The target is an HMA domain-containing protein from bacteria.

Target sequence: MKPFISLLTSLLLFAVSPGWAGAPQVVEIEVTGMTCPFCVYGTEKKLNKLQGVESADVSLKNKRARIFMKQGKSADLKAIRKAIVDAGFTPGEVIFQPDGSAK

Starting nanobody, numbered sequentially like the target: DVQLVESGGGVVQPGGSLRLSCVASGYNVKDAQQGWYRQAPGKEREKVAHITRSGLTLYADSAKGRFTISRDESKNTVYLQMNSLRPEDTAAYYCRAINFDLRRQYWGQGTLVTVSS

Modelled complex:
Amino acid sequence: MKPFISLLTSLLLFAVSPGWAGAPQVVEIEVTGMTCPFCVYGTEKKLNKLQGVESADVSLKNKRARIFMKQGKSADLKAIRKAIVDAGFTPGEVIFQPDGSAK
Amino acid sequence: DVQLVESGGGVVQPGGSLRLSCVASGYNVKDAQQGWYRQAPGKEREKVAHITRSGLTLYADSAKGRFTISRDESKNTVYLQMNSLRPEDTAAYYCRAINFDLRRQYWGQGTLVTVSS
């Protein structure tokens, strides 16, 4: 009457907390044609409402949009560019996109 | 080190108000985005509101018209004013900061809000 119980302890190794999953994906993309602070609000609003976007920041000084994706979501560059165009501005090159964009 | 410390949670009756505070240290709140998130028992954490570096405020549909996010740069503090509270607002509320220049995010430890008759 002696079941083999010693196999059970290794199960704990894979209960890793969500916090270690690394930083969510960040995309930085150049935006031209933004010349006033009010233009920033319109662009930010459209970007922040995209599917999978956690938050977005538009810098008039740096002429770029910076998009922080929700955990486990990948950036949709077509949707990001469309949002910038719909705000009335010109999307440029992707400047930074870790994971999946670098070689 | 960056640290976010929430306060202002408590027990309140339906229709009541609470003001949550998130005191930041290790960075200036003007340099990052901050947001409020909540997690009710048995549910996933959800965004309630956030404020961008430019000052744009955005709200979840469940919070619009009732909650207001703001920040006070002189106190390095972010607020969530919660009005017209309902039992379904009962949750742990968490402050979050996202620093786009450093590509980092930070969480507070949470403060409990209970809306109960």

All structures and outcomes here are computed by a structural model, so they are plausible predictions that no measurement has confirmed.

The binder's L58, in CDR2, rests against N48 on a target helix. What does L58E do to the starting design?

The variant ranks far lower, and the model cannot place it reliably. Glutamate may be costly because it replaces a nonpolar contact with a charge that prefers water. The parent sequence, meaning the best design so far, stays unchanged.

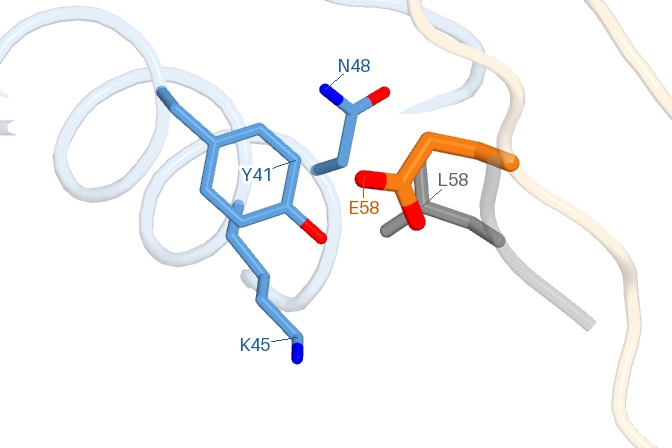
L58E near the target's Y41, K45 and N48, with the old side chain gray, the new one orange and target residues blue. Each close-up shows one of several predicted models, with close polar atoms joined by dashes; the text follows the consensus of the predictions, so the two can differ.

In CDR2, R53 forms a salt bridge with the target's D57 but lies near its positive R66, while S54 hydrogen-bonds to the target's Y41 and E44. How does R53L+S54A fare?

It comes out behind and is dropped. L53 only packs against D57, and A54 keeps the backbone bond to Y41 but loses E44. The binder's K47 also loses its salt bridge to the target's E54. Lost polar pairings probably matter, though the substitutions cannot be judged separately.

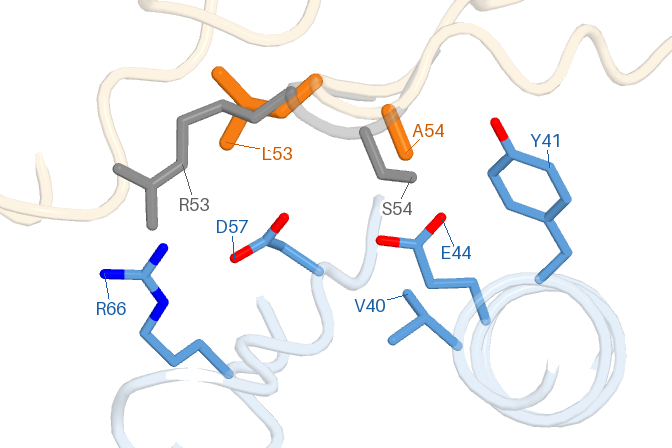
R53L+S54A with the target's Y41, E44, D57 and R66.

Q105, in CDR3, lies against F68 on a target strand. What follows from Q105S?

The design ranks higher and becomes the parent sequence. S105 only grazes F68, while the binder's R103 gains packing on the target's V26. A smaller side chain may let CDR3 settle more comfortably.

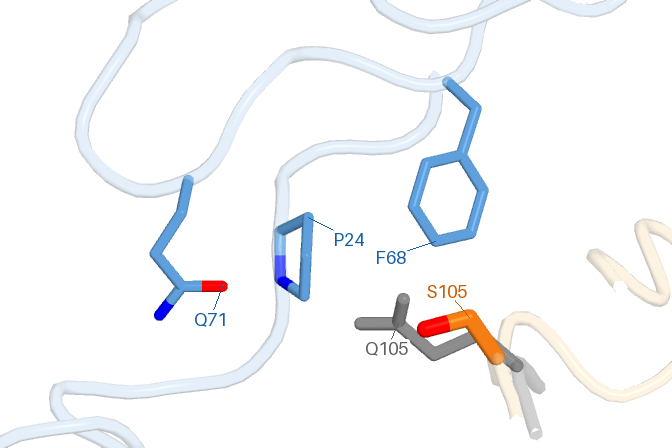
Q105S with the target's P24, F68 and Q71.

CDR3's F100 covers the target's S55 to D57 and R66 to F68, whereas its R104 only brushes F68. Where does F100K+R104F land?

It falls far behind, with no dependable binding arrangement. Trading a broad ring for a positive charge beside the target's R66 is a plausible cause, but R104F could also contribute.

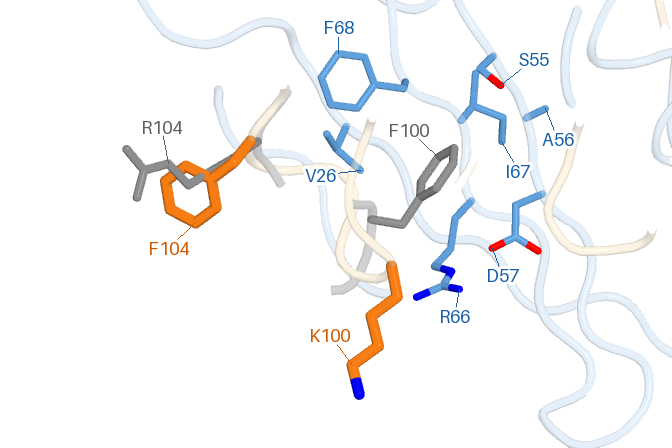
F100K+R104F laid onto the earlier design's pose, with the target's S55 to D57 and R66 to F68.

What happens when F100W alone changes the binder's ring on those same target strands?

The ranking drops sharply and the binder shifts. W100 hydrogen-bonds to the target's D57 and R66 but leaves F68. The binder's D101 loses its salt bridge to R66, and its R103 moves near that like charge. In this parent sequence, the larger ring seems to fit only by displacing other contacts.

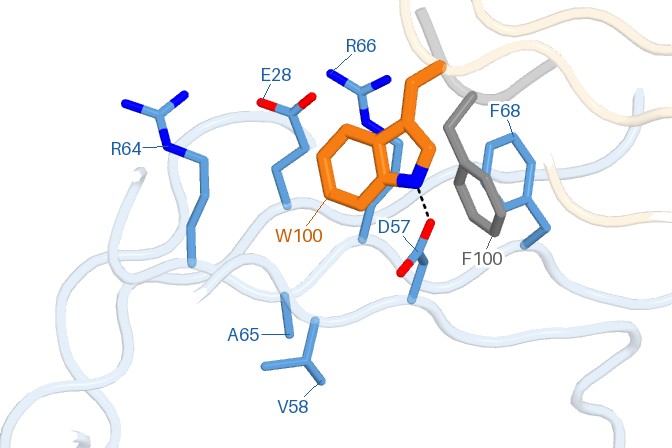
F100W with the target's D57, A65, R66 and F68.

R96, at the base of CDR3, packs against the target's E54 and forms a salt bridge with it. What is the effect of R96A?

The variant ranks much lower and has no trustworthy pose. Alanine can neither reach E54 nor balance its charge, which suggests that this pairing anchors the interface.

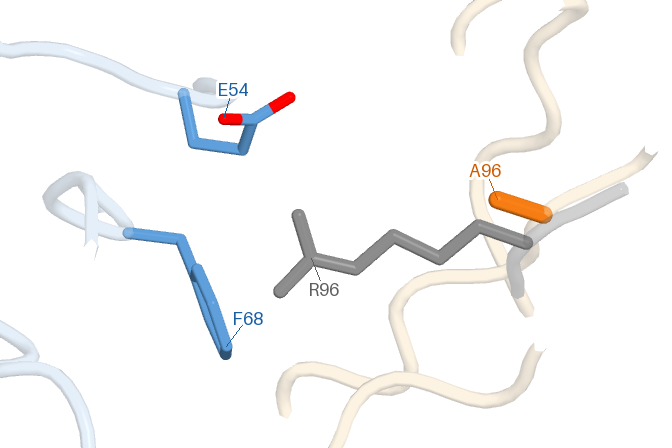
R96A with the target's E54 and F68.

In CDR1, Q33 hydrogen-bonds to the target's S55 and the backbone of A56. How does Q33N compare?

It comes out ahead in the prediction and is carried forward. N33 keeps both bonds. The binder's H50 switches its hydrogen bond from the target's N48 to S55, and its I98 gains packing on S55. The shorter amide probably lets these neighbors gather around the strand.

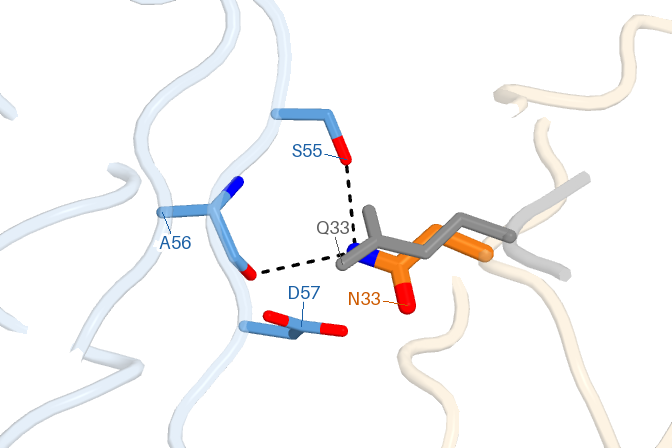
Q33N with the target's S55, A56 and D57.

With N33 in place, the binder's F100 still spans the target's S55 to D57 and R66 to F68. What does F100W do now?

The ranking is about level, so the parent sequence stays. W100 covers the same residues as phenylalanine, although D101 again loses its salt bridge to the target's R66. N33 apparently makes the larger ring tolerable, since nothing else distinguishes this design from the earlier F100W variant.

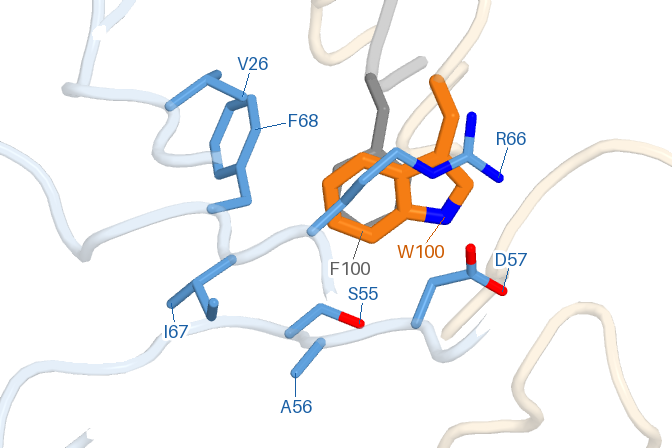
F100W with the target's S55 to D57 and R66 to F68.

The binder's R53 pairs with the target's D57, and its I98, in CDR3, touches the target's S55 and F68. What comes of R53Y+I98M?

This pair ranks far lower, and no convincing complex emerges. Tyrosine gives up the salt bridge and adds a rigid ring, while methionine replaces a branched side chain with a flexible one. Either could spoil the fit.

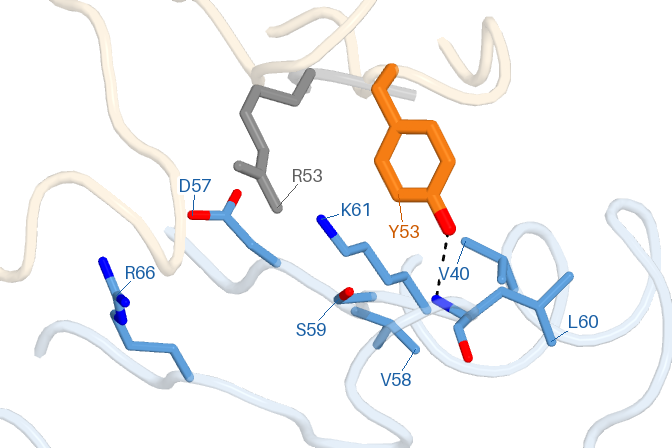
R53Y with the target's D57, V58 and R66.

The binder's R104 makes only glancing contact with the target's F68. How does R104A rank?

It ties, roughly, and is not kept. A104 also skims F68, and the binder's F100 loses contact with the target's S55. The arginine seems to contribute little in this parent sequence.

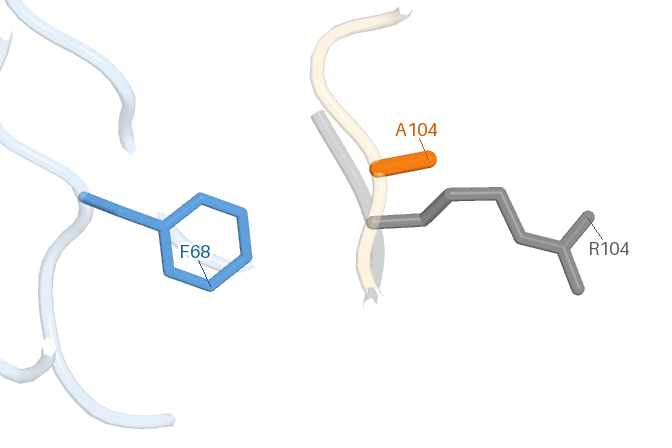
R104A with the target's F68.

L102, in CDR3, has no lasting contact with the target. What does L102R bring?

The prediction hardly moves, and leucine stays. R102 finds no steady partner either, so its charge probably just sits in solvent.

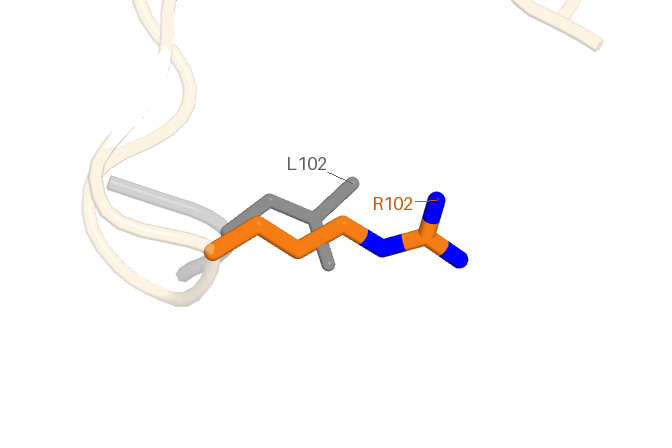
L102R, with no target residue close enough to draw.

The binder's N33 bonds to the target's S55 and the A56 backbone. What is the result of N33H?

It ranks lower and is set aside. H33 keeps the bond to S55 but takes the target's D57 in place of A56, and the binder's H50 and I98 lose their S55 contacts. The ring seems to undo the close arrangement that asparagine allows.

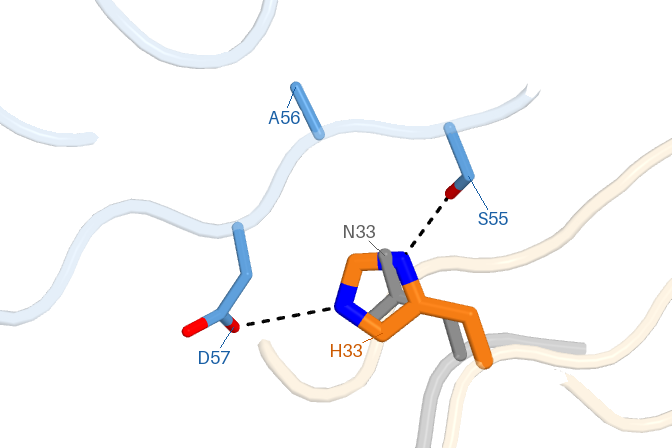
N33H with the target's S55, A56 and D57.

The binder's R53 sits by the target's D57 and R66, residues that its F100 also touches. How does R53T+F100W perform?

The combination comes out ahead and becomes the parent sequence. T53 and W100 each hydrogen-bond to D57 and pack against it, and the ring still reaches F68, though D101 loses its salt bridge. F100W alone is neutral in the same background, so R53T makes the difference, perhaps by removing repulsion with R66 and leaving the ring more room. Its value without W100 is untested.

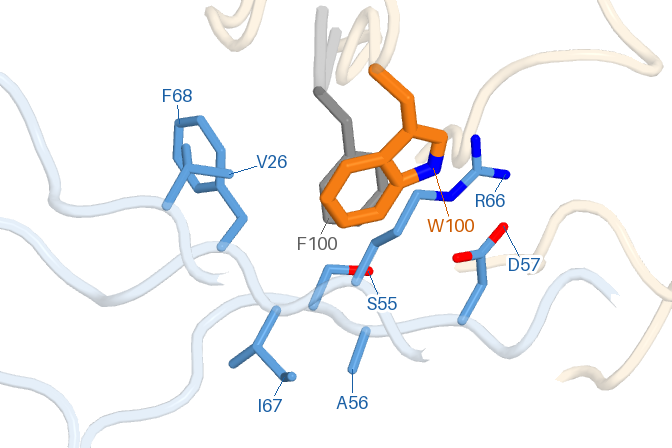
F100W, made together with R53T, among the target's A56, D57, R66, I67 and F68.

In this parent sequence, the binder's R104 still just grazes the target's F68. What does R104A do here?

This time the design ranks far lower. A104 has no steady target contact, the binder's N33 and W100 lose the target's A56, and its H50 loses the bond to S55. R104's own contacts do not explain this, but it may support the loop shape needed with T53 and W100.

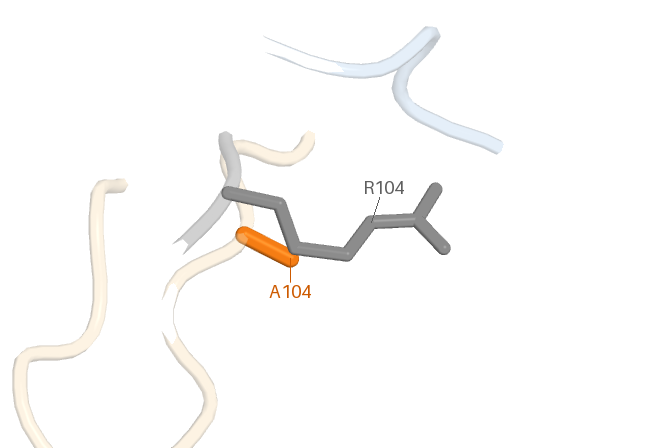
R104A, with the old binder laid onto the new pose and no target residue close enough to draw.

CDR2's T52 packs against E44 on the target helix and hydrogen-bonds to it. Where does T52K end up?

It finishes far behind, without a reliable pose. Although lysine complements glutamate in charge, it is probably too long for a spot that threonine's short hydroxyl-bearing side chain already fills.

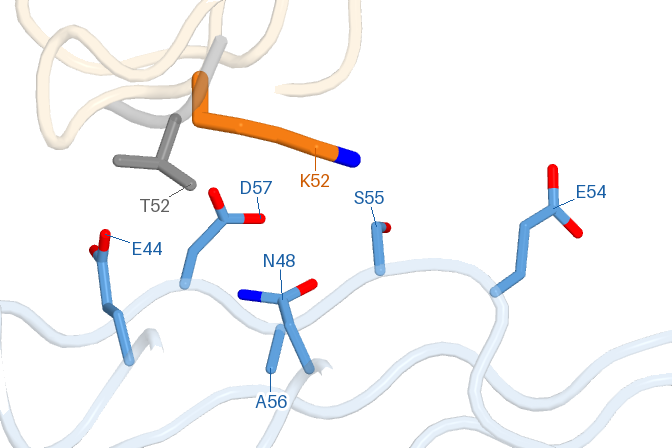
T52K with the target's E44, N48 and S55.

The binder's H50, in CDR2, bonds to the target's S55, and its I98 leans on the target's F68. What about H50W+I98V?

The ranking falls steeply, and the model settles on no clear placement. Tryptophan may crowd S55, or valine may fall short of F68. This round cannot tell the two apart.

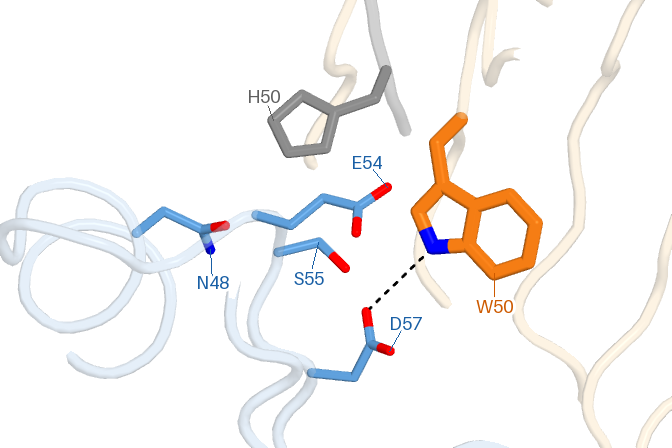
H50W with the target's N48, E54, S55 and D57.

CDR3's D101 now has no steady partner on the target. How does D101E turn out?

It ranks about the same and is not adopted. The longer acid also makes no lasting contact, which probably explains the tie, and the binder's R96 regains packing on the target's E54 without evident benefit.

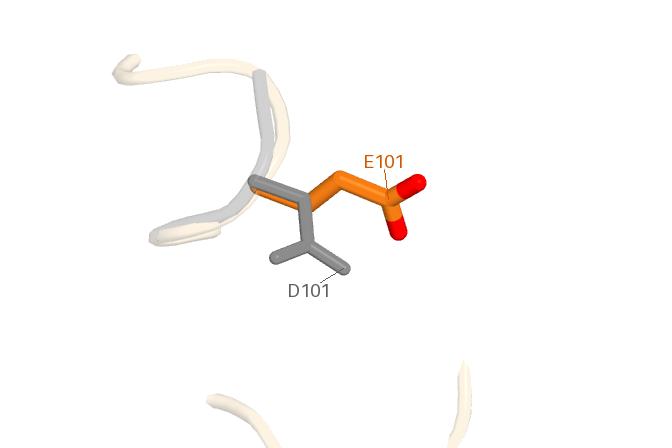
D101E, with no target residue close enough to draw.

CDR3's R103 forms a salt bridge with the target's E28 and packs on its V26 and F96. What does R103I do?

The variant comes out far behind, and the binder moves. I103 only brushes V26, F68 and F96, while the binder's W100 slides off the target's A56 toward S59 and R64. Arginine's reach and charge together appear to hold CDR3 in place.

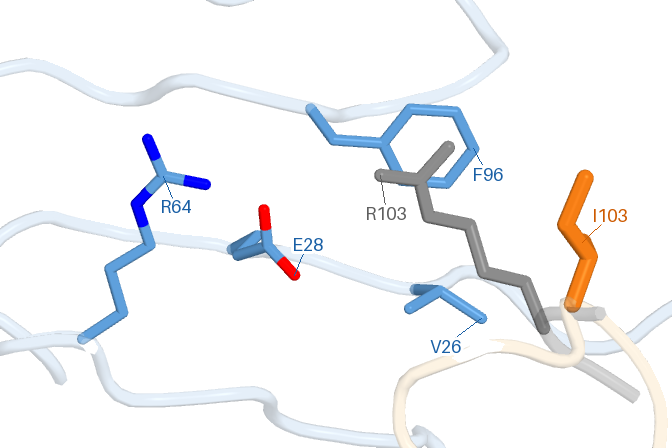
R103I with the target's V26, E28 and F96.

The best design overall carries Q33N+R53T+F100W+Q105S. It ranks far higher than the start, and its interface is predicted with confidence.

Final sequence: DVQLVESGGGVVQPGGSLRLSCVASGYNVKDANQGWYRQAPGKEREKVAHITTSGLTLYADSAKGRFTISRDESKNTVYLQMNSLRPEDTAAYYCRAINWDLRRSYWGQGTLVTVSS

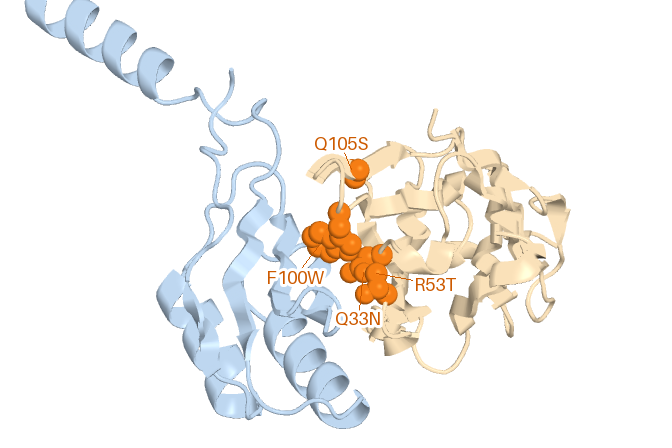
The final complex, with the target pale blue, the binder pale orange and side chains that differ from the start as orange spheres.

The predictions favor a binder that meets the target's acidic strand residues with long positive side chains: R96 for E54 and R103 for E28. Framework residues Y37 and K47 also contact E54, though neither is varied. The target's S55 to D57 stretch suits compact hydrogen-bonding partners, namely the binder's N33, H50 and T53. The neighboring surface around the target's R66 and F68 takes an aromatic ring at binder position 100, flanked by I98 and a small S105. Tryptophan comes out ahead there only in the design that also has N33 and T53.

On the target helix, the favored design offers short hydroxyl side chains, T52 and S54, to E44, and lays L56 and L58 against K45 and N48. The predictions argue against a long lysine at binder position 52, an acid at 58, histidine at 33, and nonpolar replacements for R96 or R103. The substitutions tried at 101 and 102 change little, but R104 is best kept alongside T53 and W100, even though it scarcely meets the target.